# Mutating a minibinder against a medium-chain acyl-[acyl-carrier-protein] hydrolase

The target is a medium-chain acyl-[acyl-carrier-protein] hydrolase from Rhodobacterales.

Target sequence: MSDARLICLPPAGAGPSLFRPWIAADARVEAPGLPGREGRFREPPAPDFDTLADRLAGELAPRLPPRYALFGYSMGGALAALLAERLARRGLPGPEALFVLGAHAPCRLGEGVARLHALDSAAFWAEIARLGGTPREILASPELRELFEPALRADFRLCAEFRPAPGAPRLACPVHVFLGEEDPLVGPDCLADWQASTDGPVRLHPIGGGHMLPPPAFAALHGRIRSLWAQP

Starting binder sequence: MIRTRTYVSDDWLDEAEQLLEAVLYGGFFNFEEIITDDPDNYTKIRRNGELSLTLEVRGGRATVTYITPDQTIIFNFLSPDYRRR

Computed backbone of the complex, before any changes:
Amino acid sequence: MSDARLICLPPAGAGPSLFRPWIAADARVEAPGLPGREGRFREPPAPDFDTLADRLAGELAPRLPPRYALFGYSMGGALAALLAERLARRGLPGPEALFVLGAHAPCRLGEGVARLHALDSAAFWAEIARLGGTPREILASPELRELFEPALRADFRLCAEFRPAPGAPRLACPVHVFLGEEDPLVGPDCLADWQASTDGPVRLHPIGGGHMLPPPAFAALHGRIRSLWAQP
Amino acid sequence: MIRTRTYVSDDWLDEAEQLLEAVLYGGFFNFEEIITDDPDNYTKIRRNGELSLTLEVRGGRATVTYITPDQTIIFNFLSPDYRRR
């Protein structure tokens, strides 16, 4: 248990610091850096979603712990599934569990948001606000919107342009699907896609709210994940 | 390069701290926090590589500064009775 790690991947536009409350509460949590944001701000974004997943797997492989689970939030859920695939192709162990929040399986990545990256800024931010969870202070500040918009658009473009490879290997682990009851992008039909992605069981965990959780609700989710992962 | 916005409000400090927390939602991974015990004069600094976020509070004025390699964004939050020295 103390050697195990929960490796966490953020939603579109967000960096690994989103998981700071989880990391502060649990030394087993880690969130790898992603290109184009936070400490990797100067790195160009990946040209496509497959390249992003492959680079992340390459960076993680030399230090992969013997026991781990993955968590992925929205885009990060599909990224986590692809990461597990890439690690398996390198002959490395699979995760003990995959936890996803508000996430389509890779086969439907970008559904509902495929045109978002091409909207003008006003329409783009109207859609971001509709998804929920973005702090009011950011939405109200043109300066902060301009600051965060390029990374958000780049990530939504990766999602929109992703096409799954035929015959991708399946996960072997349980998949735990956390889903906001008011999520306008991801509904319970995602369970069939997640079940097709793993030989393990798929469990639905409905939660209150929309696509993006407010910070207190997101912080609280960590305790549920710890409890679920601790079960035999 | 440098963009500045100034607000005047009875809630100036709360608004400054709410803006700080909203920006931290997008996150800083590594940070250093420097806090004094003076509630009217303190500084909080958070850094993540070449990105930094600073809140400076000085007698009725709170300034939130966000620095990237490409730009600096400054938000001033003033008490309605703030007096510059």

Every structure here, and every gain, loss or tie in binding, is computed rather than measured.

## Design 1: G26->M

In the G26->M variant, predicted recognition of the target is better. G26, in the binder's helix, has no side chain and only grazes target G15. Methionine reaches target I138 and F148, and binder A22 also settles against I138. A flexible, nonpolar side chain probably covers hydrophobic surface that glycine leaves bare. This design becomes the running best.

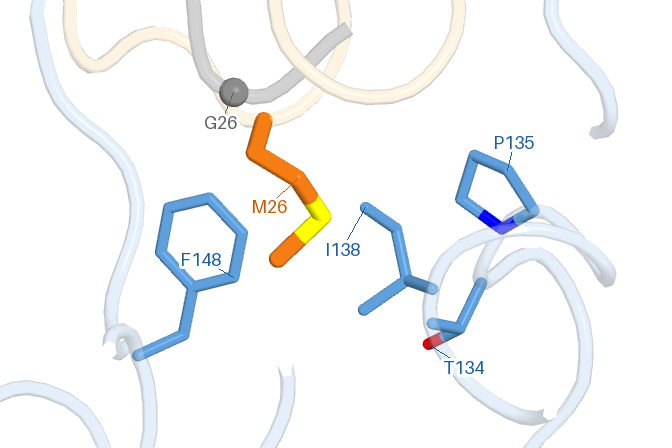
G26->M beside target P135, I138 and F148, with the old residue in gray, the new one in orange and target residues in blue. Throughout, dashed lines are the polar contacts of just the one model drawn; the text goes by what most predictions agree on, which may be fewer bonds.

## Design 2: L19->N

With L19->N, the modelled affinity stays about where it was. The helix leucine lies against target E137, whereas asparagine only brushes E137 and L144. Binder V23 and N30 pick up target F148 and R20, respectively, while binder Y66 loses target L147. These shifts may cancel, and the running best keeps leucine.

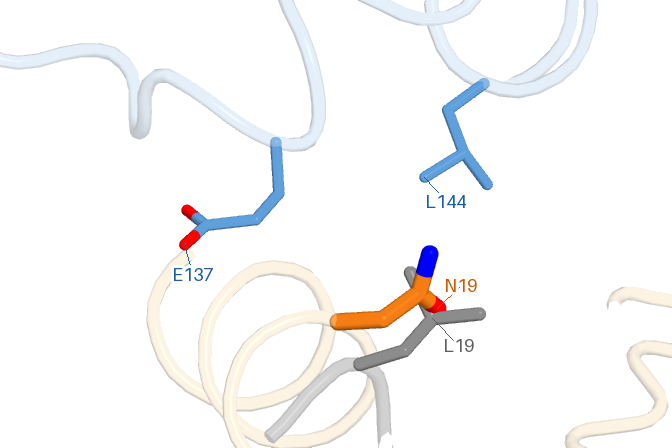
L19->N with target E137 and L144.

## Design 3: L51->Y

The sequence containing L51->Y is predicted to bind about as tightly as the running best. From the binder's third strand, leucine rests on target F41, and tyrosine touches both F41 and E38. There seems to be room for a ring but little reward for it, so leucine stays.

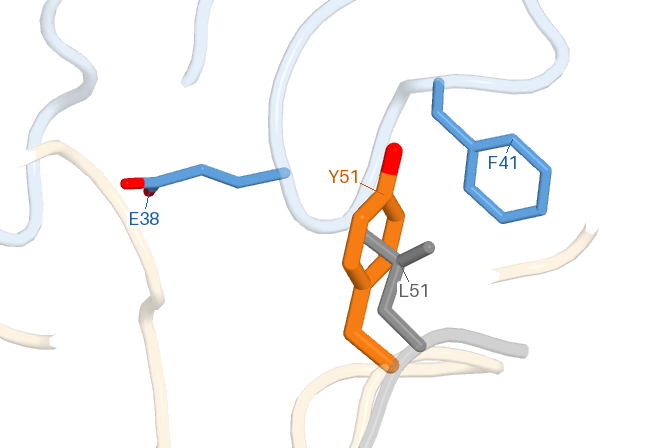
L51->Y next to target E38 and F41.

## Design 4: A22->F

The computed effect of A22->F on binding is severely detrimental. In the running best, this helix alanine tucks its methyl group among target P135, E137 and I138. The variant has no reliable placement on the target, so there are no new contacts to inspect. Most likely the ring is too large for so close an approach. Alanine is retained.

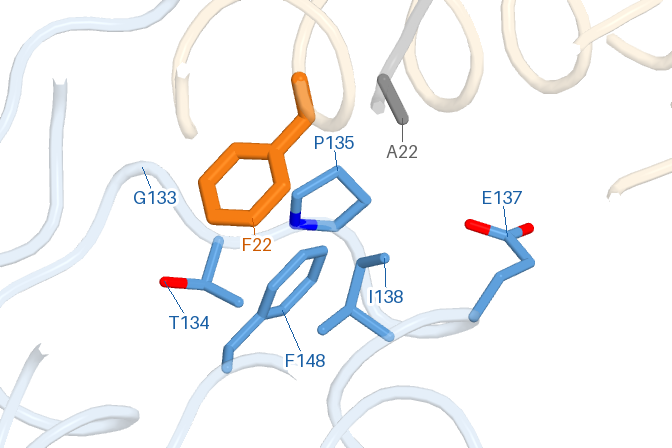
A22->F with target P135, E137, I138 and their neighbours.

## Design 5: A22->K and E50->D

Scoring A22->K together with E50->D suggests much poorer predicted binding. Lysine puts a long, charged chain where alanine fits against target P135, E137 and I138. Aspartate shortens the binder loop residue that pairs with target R42. No trustworthy complex emerges. Crowding at position 22 is the natural suspect, although this pair cannot separate the two mutations. Neither is kept.

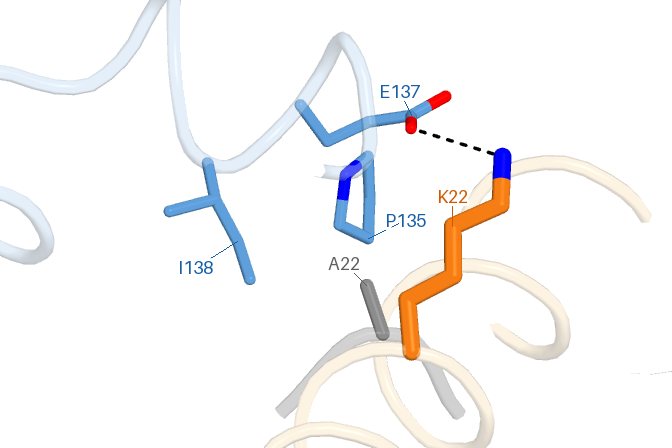
A22->K with target P135, E137 and I138.

## Design 6: F29->H

In the F29->H variant, modelled recognition is essentially intact. Binder F29, in a loop, hydrogen-bonds to target S17 through its backbone. Histidine lies against target S17 and E38 and hydrogen-bonds to the latter. Polar groups give up water to pair with each other, which may be why the new bond brings no clear benefit. The running best is unchanged.

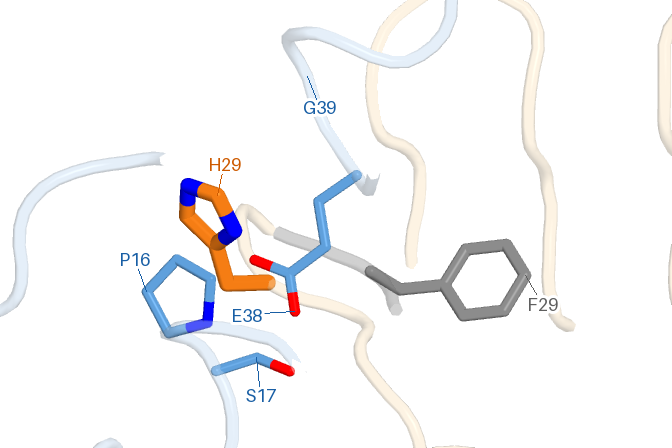
F29->H near target P16, S17, E38 and G39.

## Design 7: R3->P and E21->Q

With R3->P and E21->Q, the predicted affinity falls. R3, on the binder's first strand, lies along target E143 and forms a salt bridge with E146. Proline scarcely reaches E143, and it lacks both the charge and the backbone NH that strands use for pairing. In the helix, E21 only skims target R20, and glutamine finds no lasting partner.

Binder N48 gains a hydrogen bond to the target E38 backbone, while binder P69 loses target F41. Replacing the arginine is the likelier cause, though it is not tested alone. Both mutations are dropped.

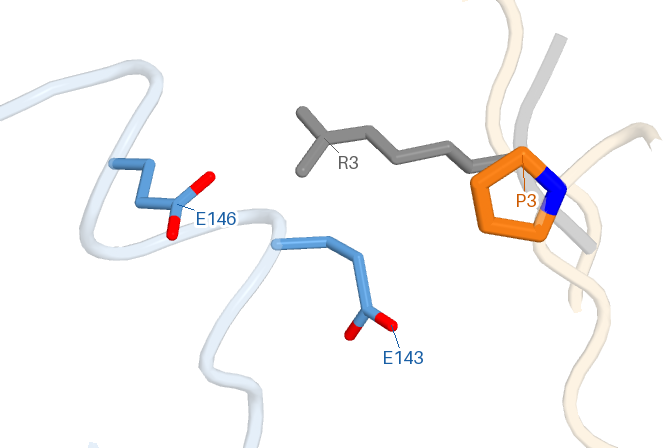
R3->P opposite target E143 and E146.

## Design 8: R5->Y and E50->D

The sequence containing R5->Y and E50->D is expected to bind more loosely. R5, also on the first strand, contacts target P142 and forms a salt bridge with E143. Tyrosine still touches E143 but offers a neutral hydrogen bond in place of the charge pair. Binder D50 keeps the salt bridge to target R42. That points toward position 5, although the shorter acid could also carry a cost. Neither goes forward.

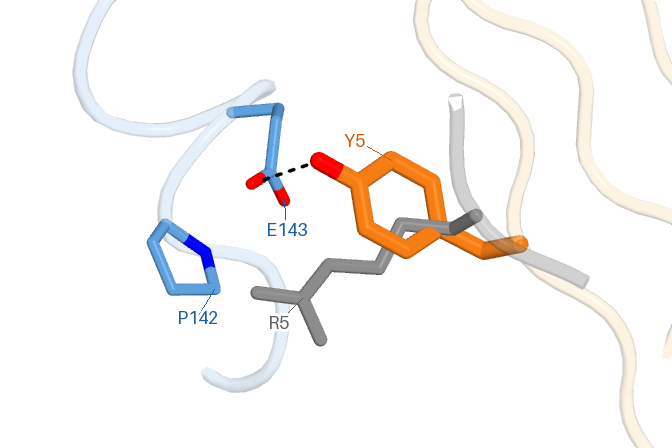
R5->Y with target P142 and E143.

## Design 9: Y25->F and E50->L

The predicted effect of Y25->F with E50->L is roughly neutral. In the helix, phenylalanine preserves tyrosine's packing against target L18, P135 and P215 but gives up a hydrogen bond to the L213 backbone. Leucine at binder position 50 leans on target R42 without a salt bridge. Neither polar interaction appears essential here, and the running best stands.

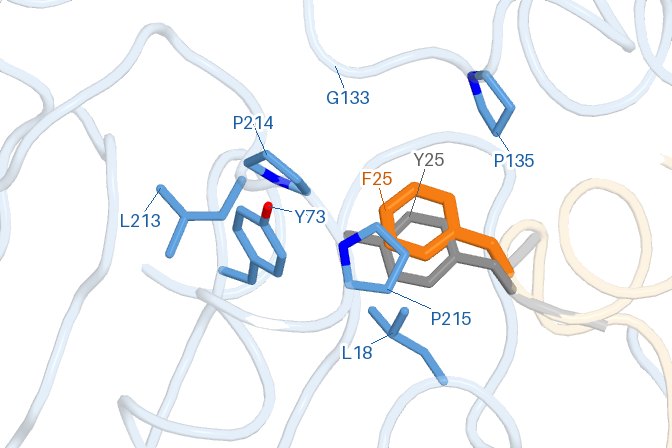
Y25->F among target L18, P135, L213 and P215.

## Design 10: R5->Y, M26->L and F29->Y

Modelling R5->Y, M26->L and F29->Y together suggests far poorer binding, with no dependable docked arrangement. The mutations remove the arginine that pairs with target E143, put a branched side chain where methionine meets target I138 and F148, and add a hydroxyl to the loop residue by target S17. Design 8 still docks with R5->Y, so the other mutations or the combination may be responsible. All three are discarded.

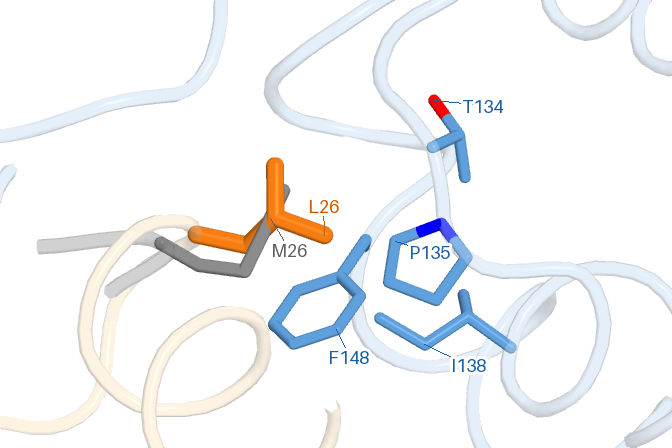
M26->L with target T134, P135, I138 and F148.

## Design 11: A22->K

In the variant with A22->K alone, predicted recognition is far poorer. The binder again cannot be placed with confidence, so lysine is enough to produce a loss like that in design 5. Target E137 is close by, yet the chance of a charge pair evidently does not compensate. Since both an aromatic and a flexible charged residue fail here, size is the most plausible constraint. A22 stays.

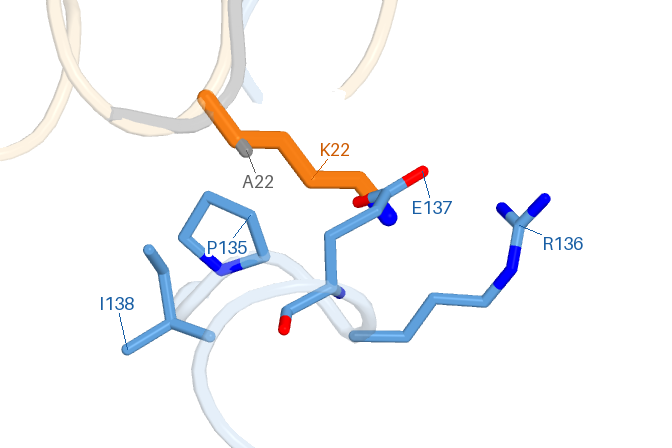
A22->K laid onto the earlier design's pose, with target P135, R136, E137 and I138.

## Design 12: V23->W

With V23->W, the computed affinity falls. The helix valine makes a compact hydrophobic contact with target L144, and the tryptophan variant yields no convincing complex. An indole may be too bulky for this face of the helix, but there are no new contacts to confirm that. Valine remains.

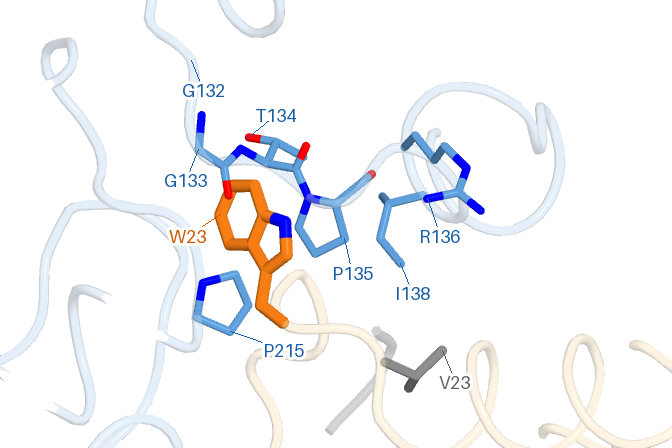
V23->W superimposed on the earlier design's pose, with target T134, P135, I138 and P215.

## Design 13: F28->W

The sequence containing F28->W is predicted to bind more tightly. In the loop after the helix, phenylalanine contacts target F148. Tryptophan extends this to target R37, F41 and A151 and hydrogen-bonds to the G13 backbone. The indole offers a broader face and an NH donor, and this site apparently uses both.

The neighbouring main chain engages too, with backbone hydrogen bonds from binder M26 to target G15 and from binder G27 to target S17, although binder A22 slips off target I138. This is the new running best.

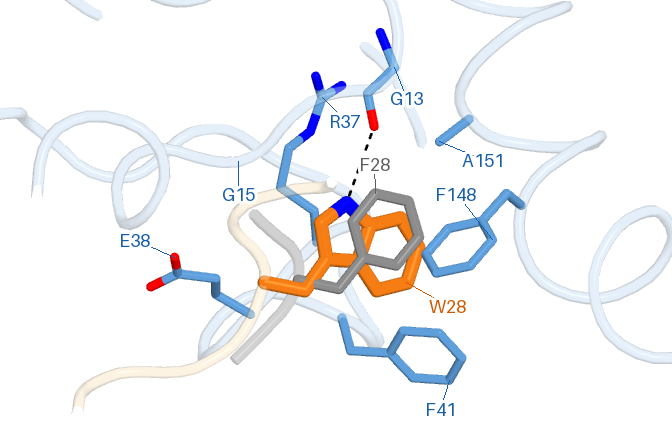
F28->W among target G13, R37, F41, F148 and A151.

## Design 14: Q18->R, F31->G and Q71->R

The modelled effect of Q18->R, F31->G and Q71->R on binding is favorable. In the helix, Q18 hydrogen-bonds to target R136. Arginine instead forms a salt bridge with target E137, despite sitting near the positive R136. On the fifth strand, position 71 goes from having no stable partner to pairing with target E146. Loop position 31 makes no lasting contact in either form.

Binder W28 also gains target A14, and binder Y66 gains target L144. Better charge complementarity is a reasonable reading, but no single mutation can take the credit. All three enter the running best.

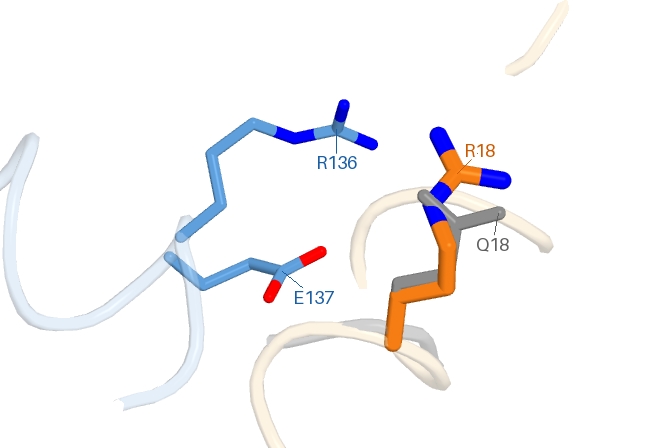
Q18->R beside target R136 and E137.

## Design 15: Y25->Q and Y66->V

Scoring Y25->Q with Y66->V suggests much better predicted binding. Glutamine keeps the helix against target P135 and P215 but loses L18 and the hydrogen bond to L213. On the fourth strand, valine only grazes target L144 and L147, where tyrosine rests against both.

Meanwhile binder A22 regains target I138, binder R71 settles on target L147, and the backbone bond to target G15 passes from binder M26 to G27. The thinner contacts at the mutated sites do not explain so large a gain. Perhaps shedding bulk lets the rest of the binder seat better. Both mutations are carried forward.

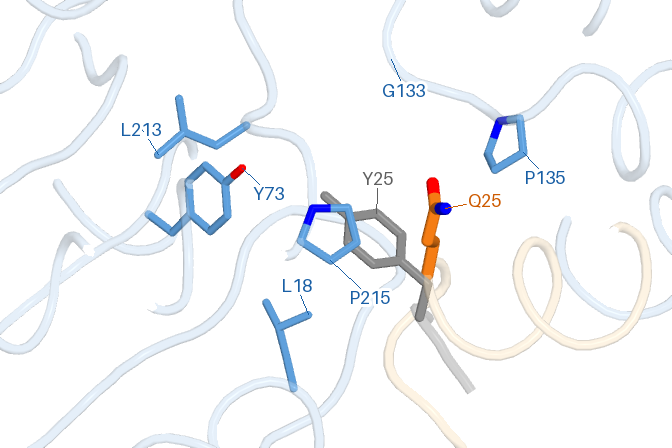
Y25->Q with target L18, P135, L213 and P215.

## Design 16: R5->K, T68->Y and F75->N

In the variant with R5->K, T68->Y and F75->N, computed recognition is poorer. Lysine preserves the salt bridge to target E143. On the fourth strand, T68 hardly reaches target L147, whereas tyrosine contacts both L147 and F41. On the fifth, asparagine gives up the hydrophobic contact that F75 makes with target L144.

Binder I73 picks up L144, but binder R3 loses its bridge to target E146, binder A22 leaves target I138, and the bond to target G15 returns from G27 to M26. Losing F75 or shifting the fit may outweigh the added ring. None of the three is kept.

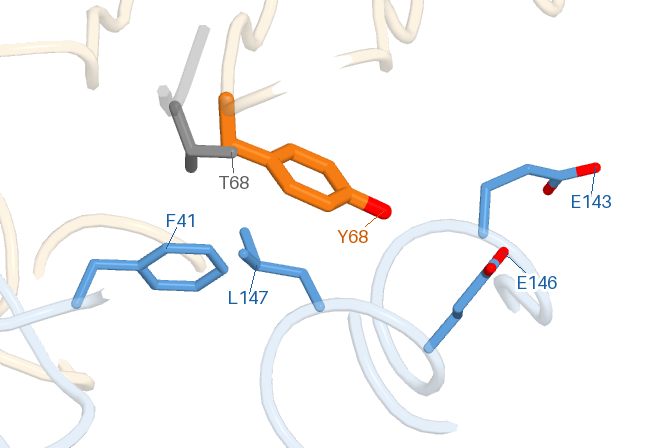
T68->Y near target F41, E143, E146 and L147.

## Design 17: R5->Q and R18->N

With R5->Q and R18->N, the expected affinity holds about level. Glutamine stays against target E143, trading the salt bridge for a hydrogen bond. Asparagine loses the bridge to target E137 but also removes a positive charge from beside target R136, and binder N30 gains a hydrogen bond to target R20. These effects may offset one another. Neither arginine looks indispensable, so lost charge alone may not explain design 8. The running best is retained.

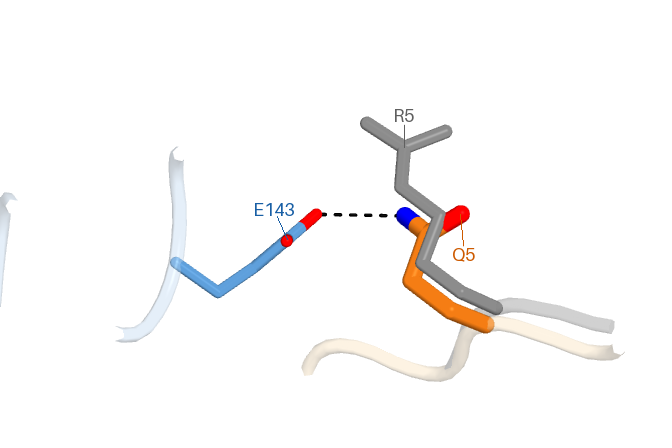
R5->Q with target E143.

## The resulting binder

The overall best is design 15, which carries Q18->R, Y25->Q, G26->M, F28->W, F31->G, Y66->V and Q71->R. It is predicted to bind far better than the start, and its interface is modelled with confidence.

Final binder sequence: MIRTRTYVSDDWLDEAERLLEAVLQMGWFNGEEIITDDPDNYTKIRRNGELSLTLEVRGGRATVTVITPDRTIIFNFLSPDYRRR

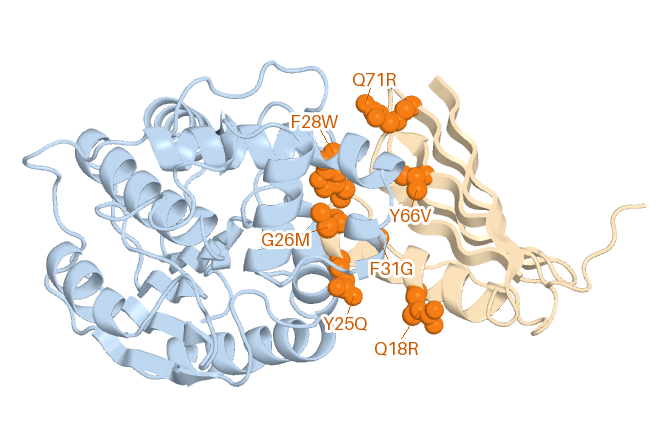
The whole final complex, with the target in pale blue, the binder in pale orange and side chains that differ from the start as orange spheres.

## What this target wants from a binder

The predictions favor hydrophobic packing around target I138 and F148. The clearest evidence is for binder M26 and W28, each of which helps as a single mutation. Methionine supplies flexible nonpolar reach, and tryptophan supplies a broad ring and a hydrogen bond to target G13. Between them, binder G27 bonds through its backbone to target G15 and S17. Binder V23, I73 and F75 extend the nonpolar surface over target L144 and L147.

Around this core, the favored design sets binder R3, R5 and R18 against target E137, E143 and E146, although neutral polar residues at 5 and 18 together do about as well. Binder positions 19, 29, 50 and 51 each tolerate a substitution without clear gain.

Bulk has to be placed selectively. The predictions favor a tiny side chain at binder position 22, a compact one at 23, and Q25 with V66, as a pair, over two tyrosines. They argue against large residues at 22, tryptophan at 23 and, less certainly because other mutations accompany them, proline at 3, tyrosine at 5 and asparagine at 75.